# Reshaping a minibinder's interface with a Stenotrophomonas peptidase-domain protein

The target is a peptidase S24/S26A/S26B/S26C domain-containing protein from Stenotrophomonas.

Target sequence: MGDVCMSTQPHPQIQSYPSPVLMPPPNGQAYVLVRDNLNAPTFEIGDVLQVDLSVVRCRWDGVYVIELNGRQIVRRVQVRPGKNGRPSFYVFTTSNRDLGFFVELDDLIVLGEVKTVCCVRSVS

Starting binder sequence: GPKGVKVIDRTEKDGKVTLLIEMPDPNDPDGLVQMLVNIKASEKQADELVKKIKKAKSRTEVIRAVQEVIKSN

Folding the sequences together gives this model.
Amino acid sequence: MGDVCMSTQPHPQIQSYPSPVLMPPPNGQAYVLVRDNLNAPTFEIGDVLQVDLSVVRCRWDGVYVIELNGRQIVRRVQVRPGKNGRPSFYVFTTSNRDLGFFVELDDLIVLGEVKTVCCVRSVS
Amino acid sequence: GPKGVKVIDRTEKDGKVTLLIEMPDPNDPDGLVQMLVNIKASEKQADELVKKIKKAKSRTEVIRAVQEVIKSN
């Protein structure tokens, strides 16, 4: 018997997924757990990012999930002028604009855009 | 190796599939991370996607497989 309570969302007790919300993400989006401090304090370990997976290139300044050296990382990316009328991209952590680096259009691998963050807070 | 890509839960409602996917943590080779995704997909598209996810070697391959379904719909 699948979900007998059709109005009830799947419970995460079998595999404890990291969602502070009881509903699935919007169509084409995902919830992803923050696992490092590289973007603190903007994103803290334990926060849940809502990521639009339909976004496959950086067409505007924003926060993106990108692939670098086989790893997925979350970075702020800004569109900058490049050679021959093509854009280049300045990639930096949300906490430190000055220590970023440039990536050419053909080298920037965008896996999605971060739309919101669901922050976990202590209430004790 | 990437032995830990699993589909932990699959729920279908109103022409959409919600998948809870467990994958190796790219920052901790002994750790696992979860991703909860919701997309428009027919039952056949969802079946094919789950097969691709189970064979994926990385989080990037999982995301790319999901993106192909998004693009198709």

All structures and binding effects described here are computed predictions, not experimental measurements.

## The binder's third strand, second helix and nearby loop

The first mutant combines D25W, I63M and I70Y, and it comes out far behind its parent, the starting design, in the prediction. Tryptophan still touches target R35 but cannot form the aspartate's salt bridge. M63 keeps the contact with target L111, while Y70 trades target L53 for N27, and the binder shifts. Losing a charge pair and a hydrophobic contact could each be costly.

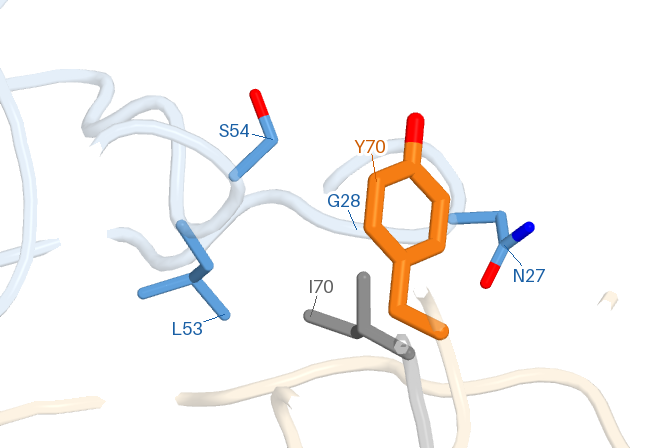
I70Y, with the old side chain in gray, the new one in orange, and target N27, G28, L53 and S54 in blue. Each close-up shows one of several predicted models, with close polar atoms joined by dashes; a bond that most other predictions lack is treated as absent in the text.

Q34T, V37I and I39H, all on the third strand, put the next mutant far behind. Binder position 34 stays at the fringe of the interface, and I37 meets target A30 as valine did. H39 even adds hydrogen bonds to target N27 and the backbone of G28. These contacts do not explain the loss.

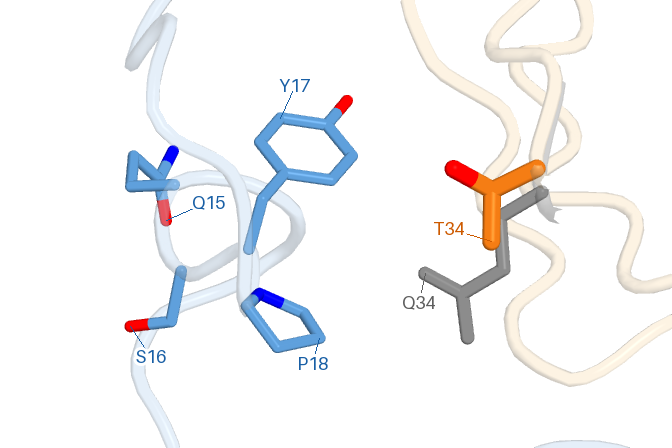
Q34T beside target Q15, S16, Y17 and P18.

With L36M and N38W, the design falls far behind, and the binder can no longer be placed reliably. In the parent, L36 pairs its backbone with target Y31, and N38 does so with target G28 and Q29. Both also lie against target P25. A bulky indole may not fit beside this strand pairing, though the methionine could contribute too.

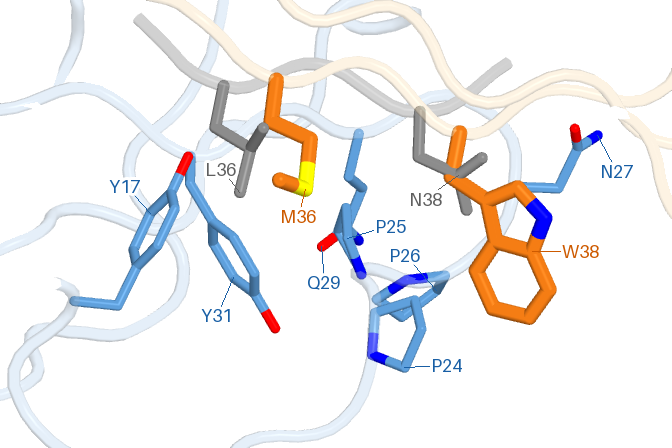
N38W and L36M with nearby target residues, including P24, P25, Q29 and Y31.

The mutant carrying M35F, I63L and Q67L comes out behind. In a shifted pose, F35 leaves target A30 and reaches V65 and Q72, while L63 moves from target L111 to Q72. L67 rests against target L53 and V56 but cannot reproduce glutamine's hydrogen bonds to the backbone of target L53 and L111. The new nonpolar contacts may not repay that loss.

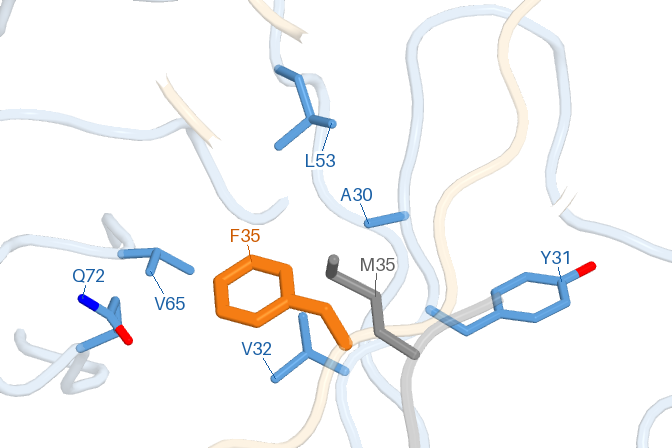
M35F among target A30, Y31, V32, L53, V65 and Q72.

Pairing Q34N with N38I leaves the design far behind in the prediction, without a dependable bound arrangement. The parent's Q34 only grazes the target, whereas its N38 donates a hydrogen bond to the backbone of target P25. Isoleucine branches close to the main chain and might crowd this spot, although its effect is not isolated.

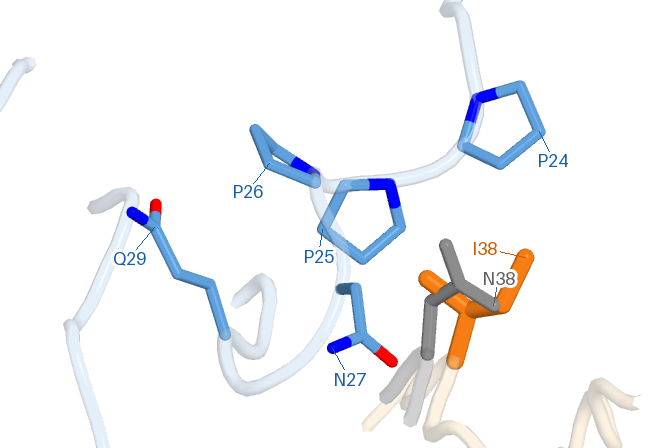
N38I near target P24, P25, P26, N27 and Q29.

V37Y with Q67L also lands far behind, and the binder's position becomes uncertain. The parent's compact V37 sits against target A30, where a tyrosine ring may lack room. Leucine at binder position 67 again removes the amide that bonds to the target backbone, so strand and helix may both suffer.

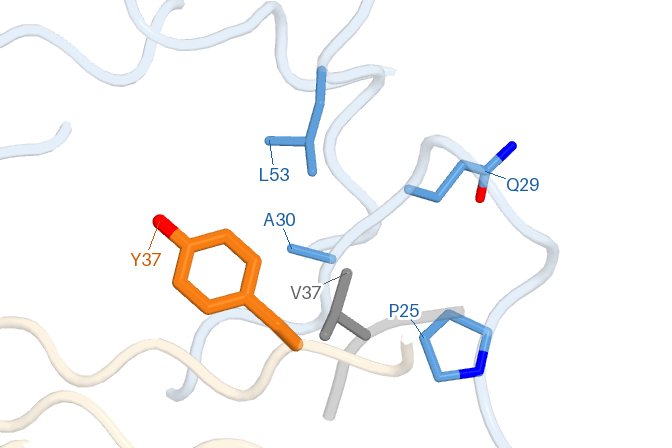
V37Y with target P25, Q29, A30 and L53.

Together, L36F and T60P come out behind the parent. F36 retains the backbone pairing with target Y31 and also reaches target P24. P60 touches more of the target but loses threonine's hydrogen bond to target E67, which now forms a salt bridge with binder R64. The lost bond or proline's rigidity in the helix may outweigh the broader contact.

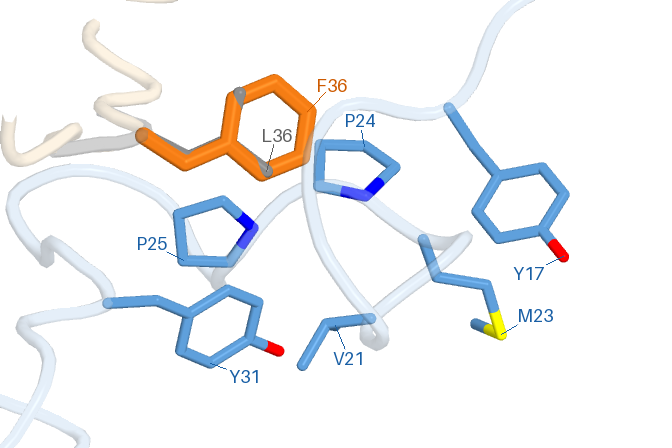
L36F with surrounding target residues, including P24, P25 and Y31.

The combination of M35L, K40E and R59I comes out ahead in the prediction and becomes the parent. L35 touches the target more lightly than methionine did. E40 keeps a hydrogen bond to target N27 through its backbone, which a charge reversal need not disturb, and binder K16 now meets that residue too. I59 stays against target Q72 without arginine's hydrogen bond. The contacts offer no clear cause, and no single substitution can take the credit.

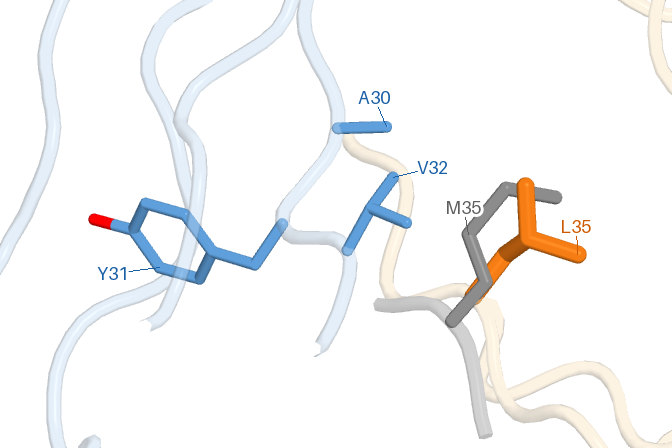
M35L facing target A30, Y31 and V32.

## The third strand and the loop leading into it

On this parent, the binder substitutions N27Q and V37D fall far behind. Q27 loses the hydrogen bond to target R71, and D37 places a carboxylate against hydrophobic target L53, a likely penalty because charged groups prefer water or polar partners. As the pose changes, binder K16 and T18 lose their respective contacts with target N27 and P24.

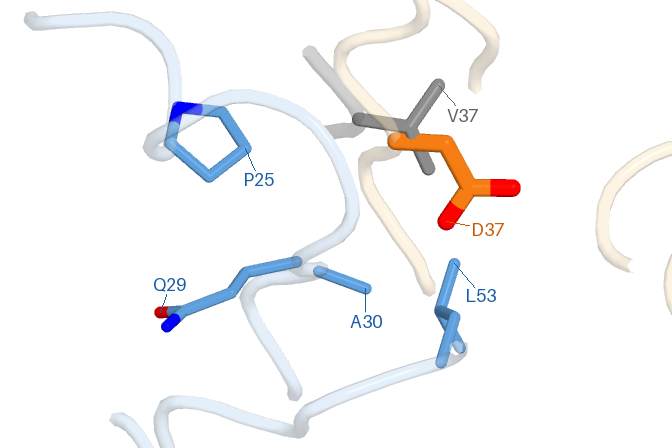
V37D next to target P25, Q29, A30 and L53.

Q34E alone comes out behind. Glutamine brushes target Y31, and glutamate extends that faint contact to target V32, L33 and R35 without forming a salt bridge. The charge may be a liability when the pose gives it no firm partner.

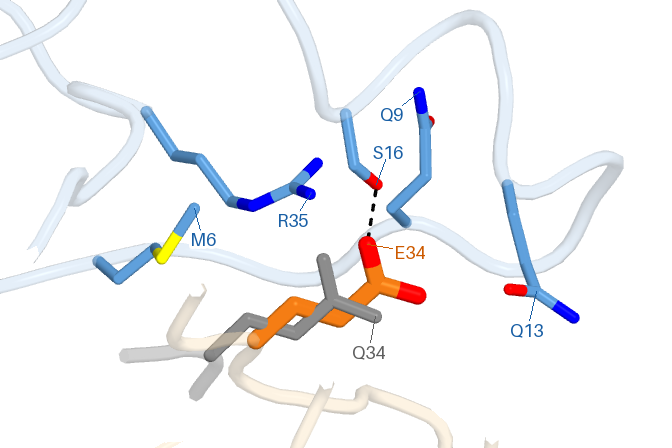
Q34E with target M6, Q9, Q13, S16 and R35.

When Q34E is joined by V33L and N38G, the mutant comes out ahead, and all three substitutions carry forward. The binder settles differently, with its L33 nestled against target V32, Q72, I73 and V74, where valine only skimmed target R35. E34 now pairs its backbone with target L33 and forms a salt bridge with target R35.

G38 gives up asparagine's contacts with target P24 and P25 but keeps the backbone bonds to target G28 and Q29. Binder L20, L32 and L35 gain contacts, while binder K16, T18 and N27 lose theirs. Since Q34E alone fell behind, the gain seems to need one or both companions, perhaps because they let the strand seat along more of its length.

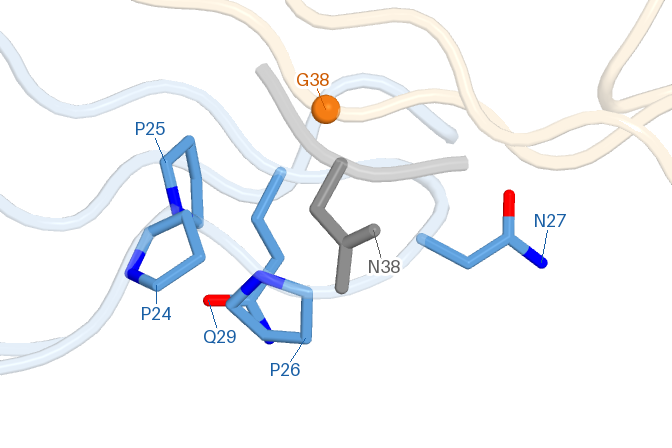
N38G beside target P24, P25, P26, N27 and Q29.

## The paired strands and the neighboring helix

L36Y, E40L and R64D send the design far behind its new parent, with no trustworthy placement on the target. In the parent, L36 leans on target P25, E40 lies against target N27, and R64 donates a hydrogen bond to the backbone of target V110. Aspartate is shorter and cannot donate that bond, and tyrosine may be too large beside the proline, but these effects cannot be separated.

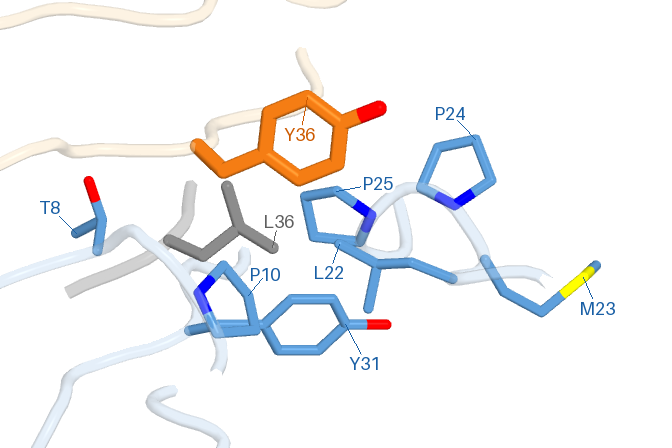
L36Y with target residues including M23, P24, P25 and Y31.

A mutant with L36E, I63A and V66Y likewise comes out far behind, and its binding mode is unresolved. It replaces the leucine against target P25 with a charge, trims the isoleucine that covers target L111, and adds a large ring near target L53. Poorer hydrophobic fit on both strand and helix is a plausible cause.

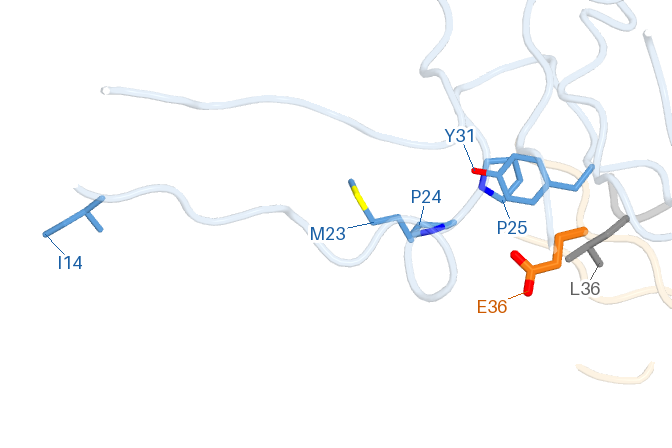
L36E near target I14, M23, P24, P25 and Y31.

The prediction puts E34V with G38N far behind. The restored N38 regains its hydrogen bond to target P25, but V34 has neither the backbone pairing with target L33 nor the salt bridge to target R35. The binder moves, gaining contacts through its L36, T60 and V66 and losing others through its L20, L32 and L33. This suggests that binder positions 34 and 38, singly or together, help set the parent's pose.

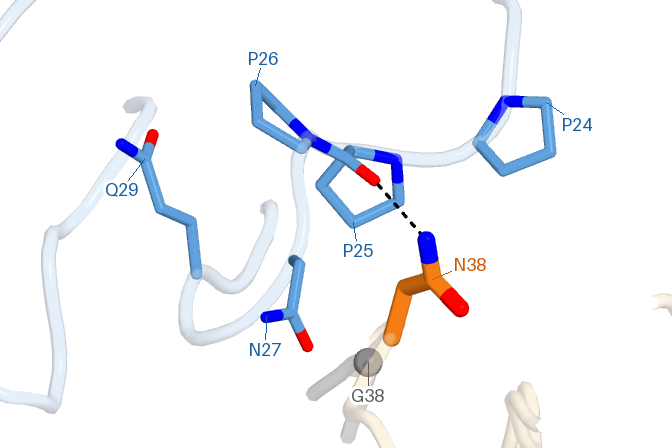
G38N alongside target P24, P25, P26, N27 and Q29.

## The loops and the rim of the interface

The single substitution G31A comes out ahead and is kept in the parent. Glycine lightly touches target R71 and Q72, and alanine is just as loosely associated with target R35, so direct contact does not account for the gain. Alanine allows fewer backbone conformations and may steady the loop leading into the paired strand.

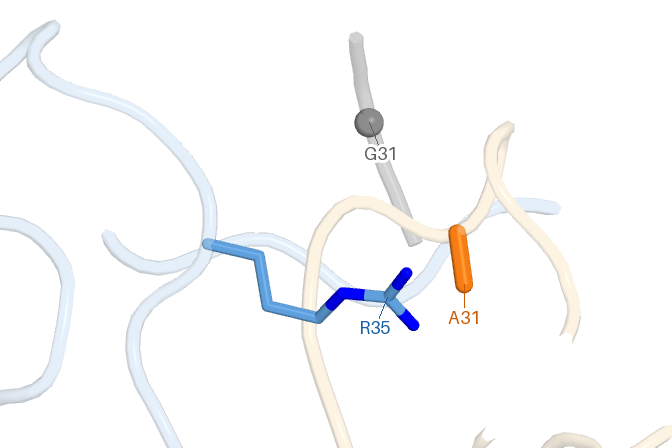
G31A near target R35, with the old binder laid onto the new pose.

Adding D28N and I59L drops the design far behind. Binder position 28 loses its charge and its faint contact with target R35, while L59 meets target Q72 as isoleucine did. The pose changes, bringing new loop hydrogen bonds but pulling binder L20 off target P24 and P25, and binder L32 off target R71. That rearrangement may matter more than either local change.

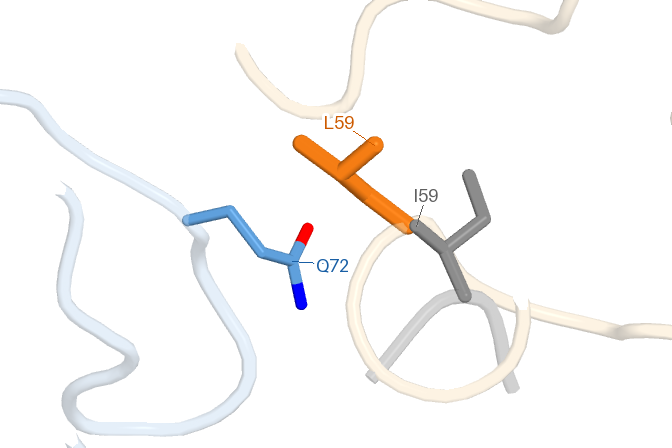
I59L beside target Q72.

With G4A and V7K, the mutant comes out ahead in the prediction, and both substitutions are retained. Neither position makes lasting contact with the target before or after. Elsewhere, binder D30 gains a salt bridge with target R71, and binder T60 comes against target L111. The benefit is presumably indirect, perhaps through the binder's own fold or charge.

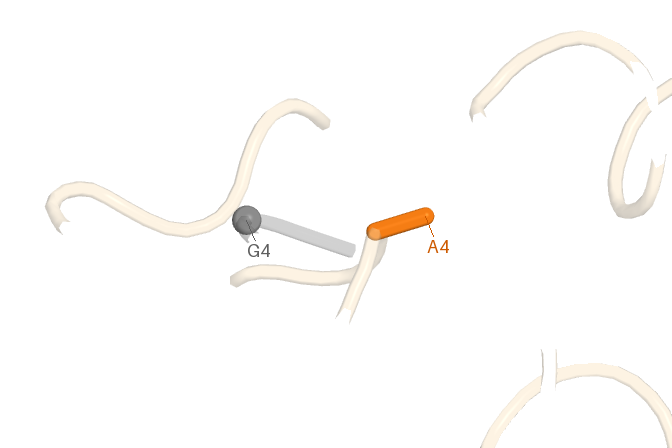
G4A, with no target residue close enough to be drawn.

## What this target wants from a binder

The best design overall carries G4A, V7K, G31A, V33L, Q34E, M35L, N38G, K40E and R59I. It comes out far ahead of the starting design in the prediction, with a confidently modelled interface.

Final binder sequence: GPKAVKKIDRTEKDGKVTLLIEMPDPNDPDALLELLVGIEASEKQADELVKKIKKAKSITEVIRAVQEVIKSN

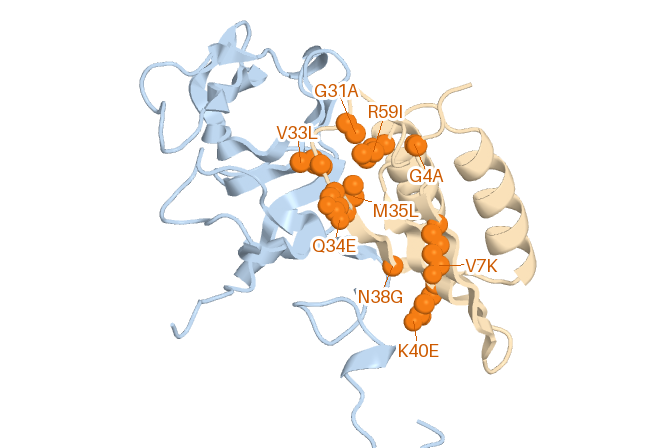
The final complex, with the target in pale blue, the binder in pale orange and side chains that differ from the start as orange spheres.

The predictions favor a binder strand that pairs with the target's backbone: E34 with target L33, L36 with target Y31, and G38 with target G28 and Q29. Glutamate at 34 is favored only alongside binder L33 and G38, and its salt bridge to target R35 does not persist in the final model.

Around that pairing, they favor medium-sized aliphatic side chains. Binder L20 and L36 cover target P25, binder L33 and L35 meet target V32, and binder V37 and I70 rest on target L53. Binder I59 and I63 lie against target Q72 and L111, respectively. Polar side chains fit where they have partners: D30 with target R71, T60 with target E67 and Q72, and R64 and Q67 with the target backbone. In the loop, alanine is preferred to glycine at binder position 31.

The predictions disfavor mutants with aromatic or acidic residues at binder positions 36 and 37, bulky residues at 38, or side chains that remove the hydrogen bonds at 60, 64 and 67. Each of those substitutions came with others, so they are cautions rather than established individual effects.